Designing a minibinder against a Thiopseudomonas alkaliphila YqcC-like protein

The target is the YqcC-like domain-containing protein from Thiopseudomonas alkaliphila.

Target sequence: MSAEIRAQLASAFEELVIEMQALDWWTLPRPSLAALASEQPFAADTMAFNQWLRWVFVERLQALLDSPESALPTRCSIEPMAEYMHQHELEKVAALLAKLRLIDQLLTQE

Starting binder sequence: SEEILKKLLEKEYKKISNLINEKEKDSLKEFVMGNYEFDKSRKNESEKKLKKFLKMMVKIFLEIIKFKRQ

Predicted starting complex, target first:
């Protein structure tokens, strides 16, 4: 089960990257160290939400996948924030939101 | 720590119990705890910092449910 979940997560992560590339979000500039040190949720005071996805969420998830000895998080809830923050462009981000929802589901264990 | 955050969240439920239903209460817990788990490597987790984090997460969550209720 855990090995299967990690494989499904790796696949969903690759699809998320593809969707971010299609949106031109993959090449967003890396935030400064000061911006990354933000204490606000989603670093909302120092970067756009799509920057946070690219440089905080994606980088953290990739590090977890690259380290097979790391325990996966047992909770994740990113899709609701993404949908809210991008509510003005829902058709444009629909495929991205679907991948975030899948990742939330794969990581959320009861 | 996670246990401190859970205690703070229970106190917050009492304050906002009239604003959210039971399904939304479960969603709030998932929203707060899920984002805490992804962000926990950033900083030391003093009670003061956890209160600030929780206050902001609850504010965001209430805006999200207003949007979804439309």

All structures and binding outcomes here are computed predictions, and none was measured in an experiment.

The first mutant changes binder Gly34 to Asn and Lys43 to Trp. Gly34, in helix 2, just grazes target Arg75, Cys76 and Ser77, while loop residue Lys43 has no lasting contact. Predicted binding is far worse, so the starting design remains the baseline, the best design so far. Asn34 presses against those same residues, Trp43 reaches target Glu39 and Pro41, and binder Glu37 loses its contacts with target Pro73 and Thr74. A side chain at 34 may crowd the helix, though the tryptophan could share the blame.

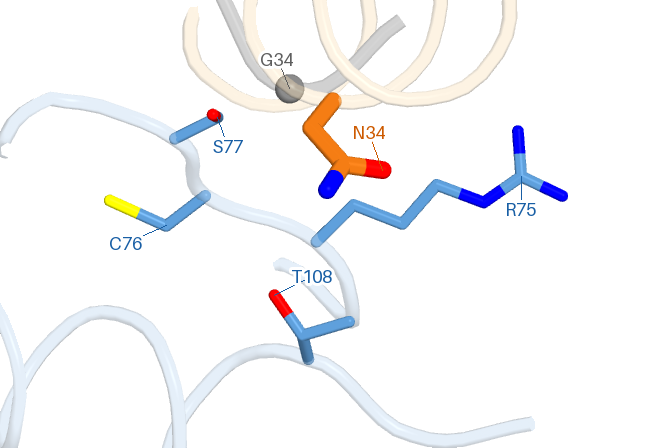
Gly34 to Asn near target Arg75, Cys76 and Ser77, with the old residue gray, the new one orange and the target's residues blue. The close-ups each come from a single predicted structure, whose polar contacts are dashed; the text counts only contacts that most of the models share.

Next come Glu30 to Lys and Met33 to Arg, both in binder helix 2. Glu30 sits near the like-charged target Glu110, and Met33 rests on target Arg75. The score is essentially unchanged, and neither swap is kept. Lys30 now meets target Thr108, while Arg33 still lies against target Arg75. Relief of one repulsion may be cancelled by the creation of another.

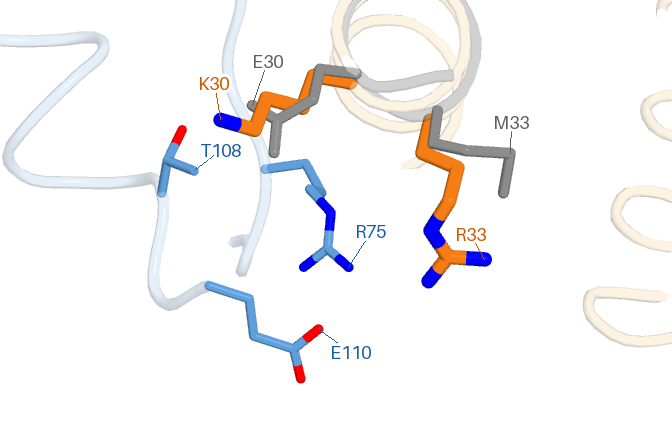
Glu30 to Lys and Met33 to Arg, beside target Arg75, Thr108 and Glu110.

Binder Gly34 to Pro is paired with Met57 to Ser. The glycine skims target residues 75 to 77, and Met57, in helix 3, lies against target Pro41 and Phe42. This mutant is far inferior by the score. Pro34 contacts target Arg75 and Cys76, Ser57 keeps only Pro41, and binder Glu37 loses its hydrogen bond to the Arg75 backbone. Proline adds bulk and cannot donate a helical hydrogen bond, making it a plausible culprit.

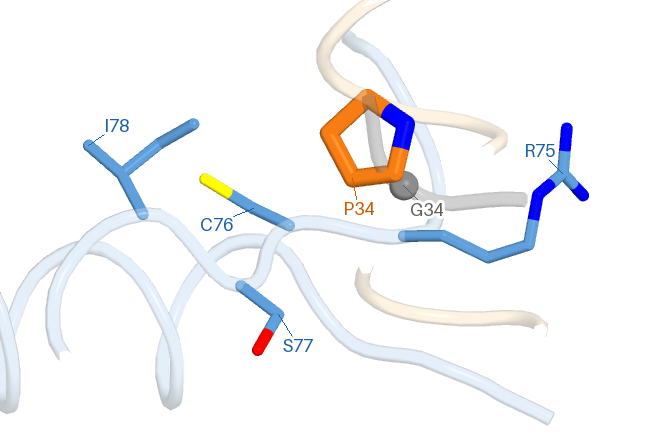
Gly34 to Pro, with target Arg75, Cys76, Ser77 and Ile78.

Another mutant takes binder Glu37 to Arg and Lys43 to Thr. Glu37, in helix 2, touches target Pro73, hydrogen bonds to the backbone of Thr74 and Arg75, and forms a salt bridge with Arg75; Lys43 has no regular partner. The pair is predicted to bind worse. Arg37 hydrogen bonds to target Thr74 but puts positive charge beside Arg75, which also loses its salt bridge to binder Glu2. Thr43 stays unengaged, so the charge reversal is the likelier cause.

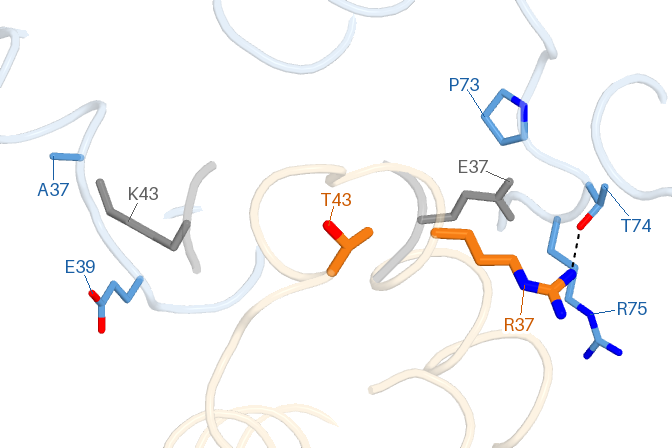
Glu37 to Arg and Lys43 to Thr, with target Glu39, Pro73, Thr74 and Arg75.

Two binder aromatics change together, Phe31 to Ile in helix 2 and Phe53 to Gln in helix 3. They lean on target Phe42 and Pro41, respectively. By the score, the result is far inferior to the baseline. Ile31 only brushes target Ser77 and Pro80, and Gln53 trades the proline contact for a hydrogen bond to the target Glu39 backbone. That bond probably cannot repay the lost hydrophobic cover over Pro41 and Phe42.

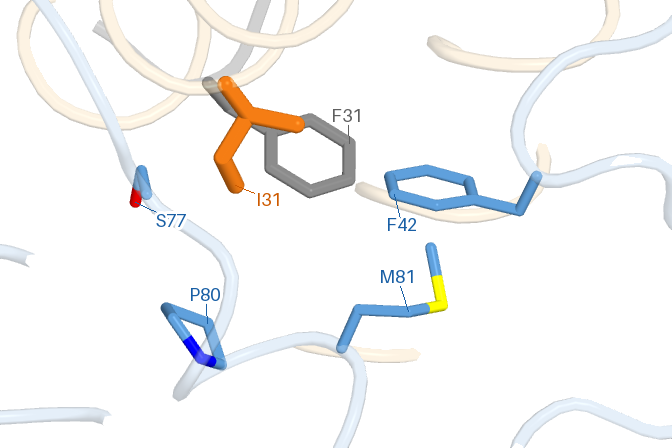
Phe31 to Ile, among target Phe42, Ser77, Pro80 and Met81.

Binder Asn35 to Glu comes with Phe53 to Leu. Asn35, in helix 2, has a glancing contact with target Phe42, and Phe53 covers target Pro41. Predicted binding holds about level, and the baseline stays. Both Glu35 and Leu53 contact target Pro41. This suggests that position 53 can manage without a ring if it remains hydrophobic, although Glu35 may be compensating.

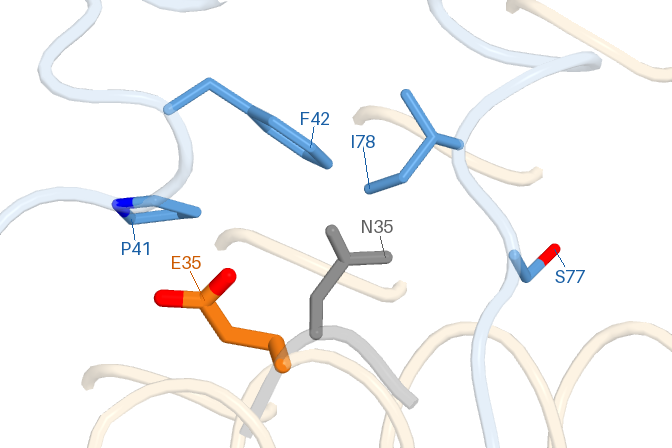
Asn35 to Glu, with target Pro41, Phe42, Ser77 and Ile78.

The following mutant combines binder Glu37 to Arg with Phe38 to Val. Glu37 holds target residues 73 to 75, and its helix neighbor Phe38 nestles among target Phe57, Arg60 and Pro73. Binding is predicted to be much worse. Arg37 again faces the like-charged target Arg75, while Val38 packs only against Phe57 and makes a backbone hydrogen bond to Arg60. The drop exceeds that of the earlier Arg37 mutant, suggesting that valine underfills this pocket.

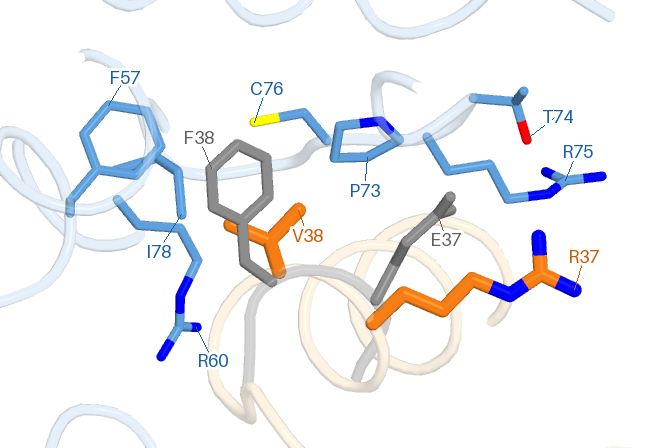
Phe38 to Val and Glu37 to Arg, with target Phe57, Arg60, Pro73 and Arg75.

Now binder Glu30 goes to Asn and Ser41 to Ala. Glu30 is the acid near target Glu110, and Ser41 is a loop residue with no consistent target contact. This mutant is predicted to bind better, and both swaps enter the baseline. Asn30 hydrogen bonds to target Arg75, binder Lys29 moves against that arginine, and the binder Glu2 salt bridge to it disappears. Exchanging a repulsion for a neutral hydrogen bond is a reasonable explanation, but Ala41, though still off the interface, could help through the loop's shape.

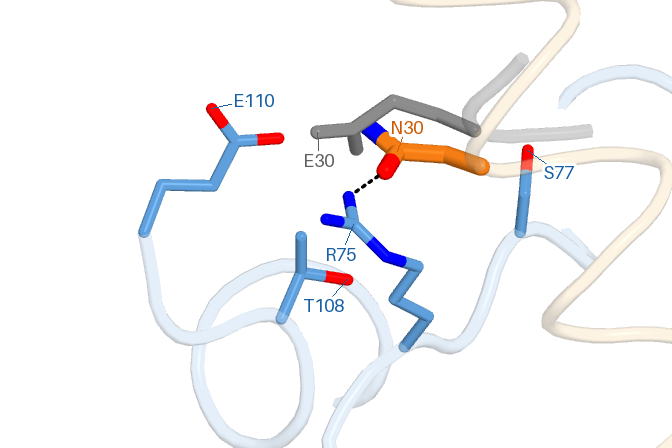
Glu30 to Asn, with target Arg75, Ser77, Thr108 and Glu110.

On this new baseline, the binder swaps are Glu37 to Lys, Lys40 to Ile and Glu63 to Pro. Here Glu37 touches target Pro73, loop residue Lys40 is free, and Glu63 in helix 3 rests on target Tyr84. The combination proves far inferior by the score. Lys37 and Pro63 keep the same partners and Ile40 grazes target Arg60, so the contacts explain little. A proline straining helix 3, or positive charge at 37, may be responsible.

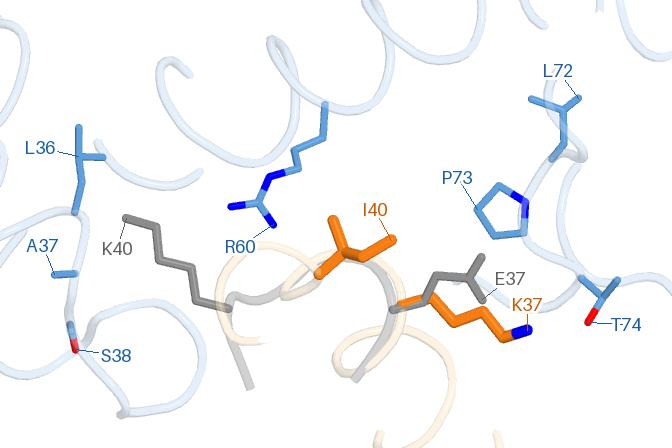
Glu37 to Lys and Lys40 to Ile, with target Arg60, Pro73 and Thr74.

Within the binder loop, Lys40 to Ile is then tried with Arg42 to Gln. Neither original residue holds on to the target. The prediction is for worse binding. Ile40 finds no stable partner, Gln42 meets target Arg60, and the binder shifts position: its Phe31 moves from target Phe42 to Pro80, and its Asn30 loses the bond to target Arg75. The loop may therefore influence how the helices dock.

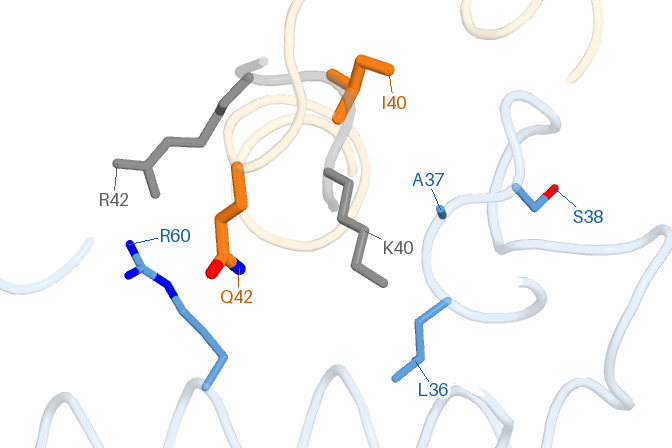
Arg42 to Gln and Lys40 to Ile, with target Leu36, Ala37, Ser38 and Arg60.

Binder Ser27 to Glu accompanies Lys49 to Ser. Ser27, in helix 2, is off the interface, whereas Lys49, in helix 3, forms a salt bridge with target Glu39. The score hardly distinguishes this mutant from the baseline, which is retained. Glu27 stays unengaged, Ser49 scarcely reaches target Glu39, and the binder settles differently, with its Glu2 engaging target Arg75 in place of Asn30. The Lys49 salt bridge appears dispensable, though the rearrangement could mask a cost.

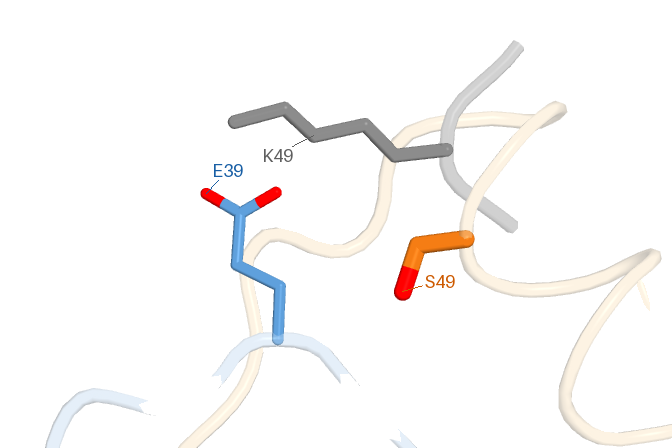
Lys49 to Ser, next to target Glu39.

A triple mutant makes binder Asn30 to Phe, Ile60 to Leu and Glu63 to Gln. Asn30 hydrogen bonds to target Arg75, while in helix 3 Ile60 touches target Met81 and Glu63 touches Tyr84. It is inferior by the score. Phe30 spreads over target Arg75, Thr108 and Glu110, Leu60 adds target Phe42, and Gln63 stays on Tyr84. The added packing may not make up for the lost hydrogen bond in a polar spot, but the swaps cannot be separated.

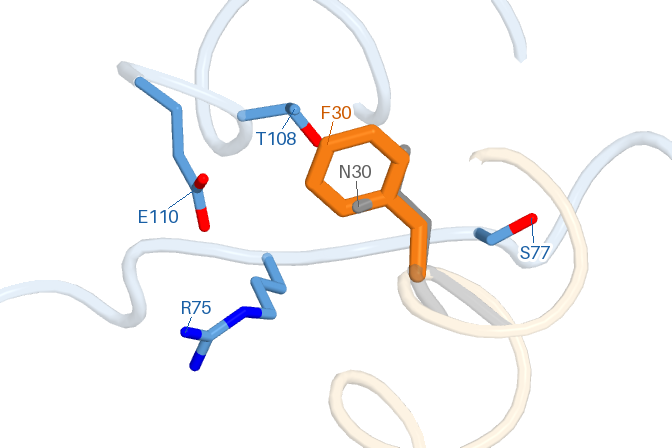
Asn30 to Phe, with target Arg75, Thr108 and Glu110.

The next binder swaps are Asn35 to Ala, Lys40 to Pro and Glu45 to Met. Asn35 lightly brushes target Pro41 and Phe42, and the two loop residues have no persistent contacts. The mutant is superior by the score and becomes the baseline, with all three swaps kept. Ala35 sits against target Phe42, Pro40 against Val56, and binder Phe38 gains target Trp52 while leaving Leu107. Met45 remains off the interface. Compact nonpolar residues plausibly suit these hydrophobic partners, and proline may stiffen the loop, but no single swap can claim the gain.

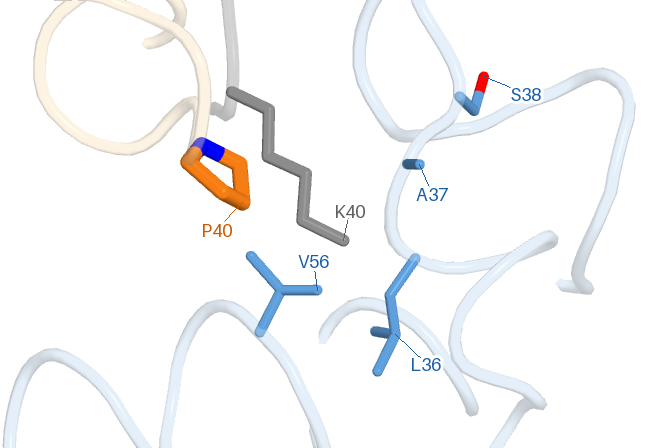
Lys40 to Pro, with target Leu36, Ala37, Ser38 and Val56.

From there, binder Asn30 goes to His, Arg42 to Trp and Met57 to Ile. Asn30 bonds to target Arg75, Arg42 now lies near the like-charged target Arg60, and Met57 spans target Pro41 and Phe42. Predicted binding is far worse. His30 touches Arg75 without the hydrogen bond, Trp42 has no firm partner, and binder Ile57 and Ala35 both lack contact with target Phe42. Any of these changes might contribute, as might a poor helical fit for the branched isoleucine.

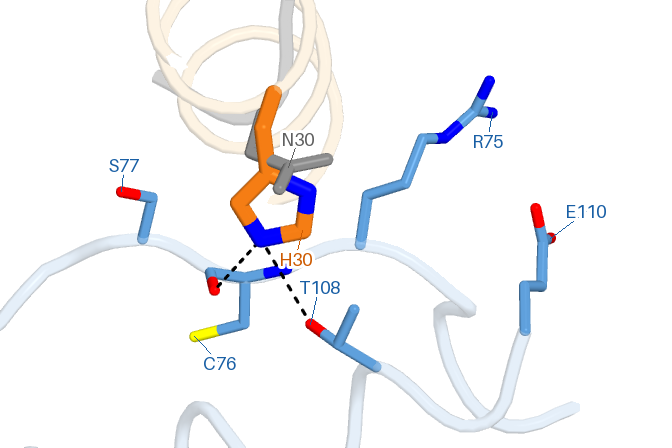
Asn30 to His, with target Arg75, Ser77, Thr108 and Glu110.

Binder Asn30 to Asp is combined with Phe31 to Thr and Arg42 to His. In the baseline, Asn30 bonds to target Arg75, Phe31 covers target Phe42 and Met81, and Arg42 is near target Arg60. This one is predicted to bind worse. Asp30 makes a salt bridge with Arg75 and His42 reaches target Glu39, but Thr31 merely grazes target Ser77, and binder Pro40 leaves target Val56. As with Ile31, losing the ring probably matters, and the new charge pair does not rescue the mutant.

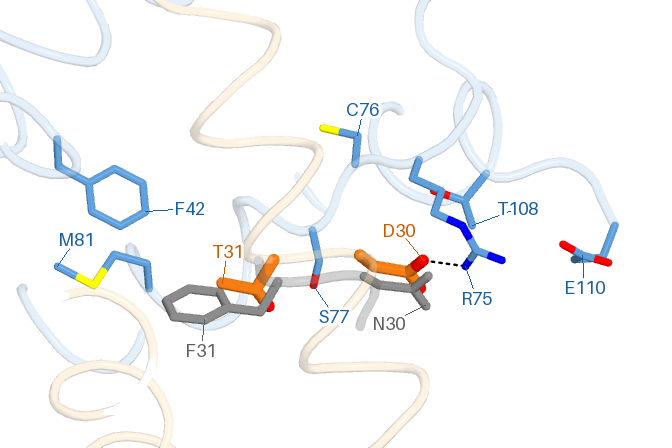
Asn30 to Asp and Phe31 to Thr, with target Phe42, Arg75, Ser77 and Met81.

Another pairing is binder Gly34 to Tyr with Phe53 to Leu. Gly34 sits just within reach of target Arg75 and Cys76, and Phe53 lies on target Pro41. By the score, it is greatly inferior. Tyr34 contacts target Phe42, Trp52, Arg75, Cys76 and Ile78, and Leu53 keeps Pro41, but binder Phe31, Ala35 and Glu37 each lose an interaction. Since Leu53 was tolerated earlier, tyrosine is the likely problem, wedging in where the helix needs to lie close.

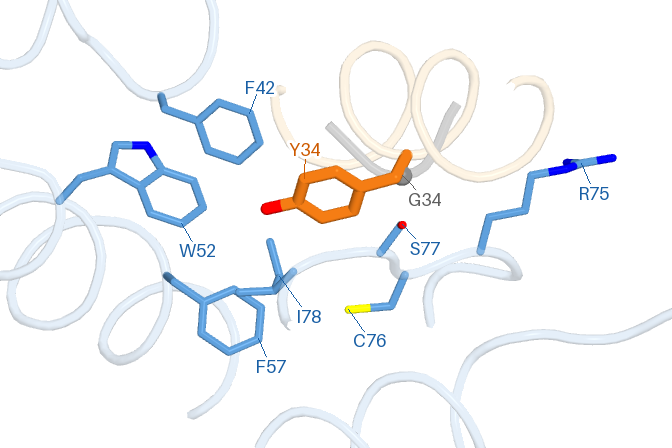
Gly34 to Tyr, among target Phe42, Trp52, Arg75, Cys76 and Ile78.

Binder Asn30 to Tyr arrives with Phe67 to Lys. Asn30 has its bond to target Arg75, and Phe67, late in helix 3, lies across target Glu83, Tyr84 and Gln87. Worse binding is predicted. Tyr30 rests on target Arg75, Thr108 and Glu110 without that bond. Lys67 retains only Gln87, to which it hydrogen bonds, while binder Ile64 loses target Pro80 and Met81 and binder Lys68 loses its salt bridge to Glu83. The end of the helix seems to loosen without the ring, although both swaps may cost something.

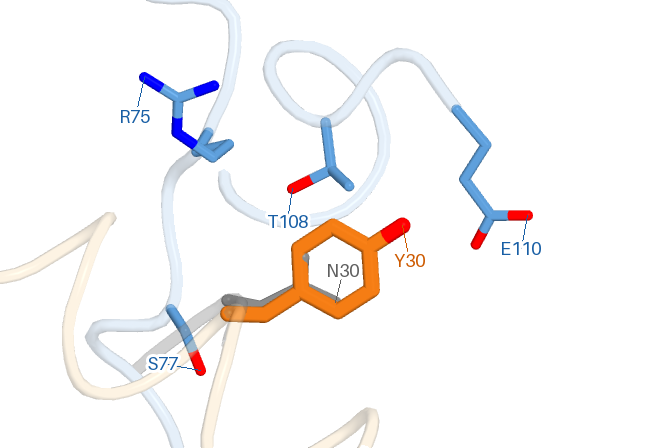
Asn30 to Tyr, with target Arg75, Ser77, Thr108 and Glu110.

Binder Lys29 to Arg is tested with Met57 to Ser. Lys29, in helix 2, is near the like-charged target Arg75, and Met57 contacts target Pro41 and Phe42. The mutant roughly ties the baseline by the score and is not adopted. Arg29 has no regular contact, Ser57 only skims Pro41, and binder Phe53 picks up target Gln40. Met57 thus looks replaceable, unless relief of the repulsion hides its loss, which points further toward Pro34 as the trouble in the earlier Ser57 mutant.

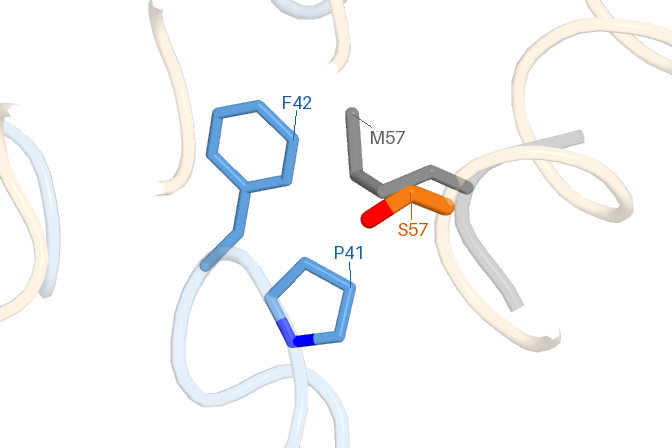
Met57 to Ser, beside target Pro41 and Phe42.

The best design overall carries Glu30 to Asn, Asn35 to Ala, Lys40 to Pro, Ser41 to Ala and Glu45 to Met. It is predicted to bind far better than the start, and its interface is modelled with confidence.

Final binder sequence: SEEILKKLLEKEYKKISNLINEKEKDSLKNFVMGAYEFDPARKNMSEKKLKKFLKMMVKIFLEIIKFKRQ

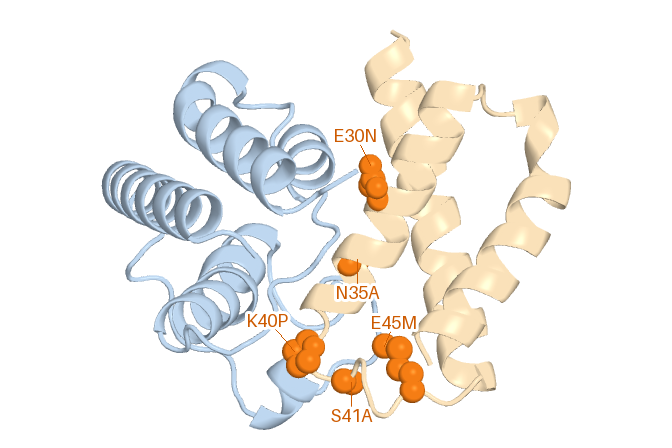
The whole final complex, with the target pale blue, the binder pale orange and the side chains that differ from the start as orange spheres.

For this target, the predictions favor a close-fitting binder helix 2 with two aromatic anchors: Phe31 on target Phe42 and Met81, and Phe38 in the pocket lined by target Trp52, Phe57, Arg60, Leu61, Pro73 and Cys76. Between them, they favor glycine at 34, and the best design has a small alanine at 35. Along target residues 73 to 75, the preferred partners are hydrogen bonders, a neutral Asn30 and an acidic Glu37. In the loop, the favored combination puts Pro40 on target Val56 and retains Arg42.

Binder helix 3 supplies a mostly hydrophobic face, with Phe53, Met56 and Met57 around target Pro41, and Ile60, Ile64 and Phe67 along the target stretch from Pro80 to Gln87. Leucine at 53 and serine at 49 or 57 appear tolerated. The predictions disfavor mutants with a side chain at 34, positive charge at 37, rings at 30, proline within a helix, or no phenylalanine at 31, 38 or 67. These preferences are inferred from swaps made in combination, but they suggest that extra contacts are worth little when they displace the ones that seat the helices.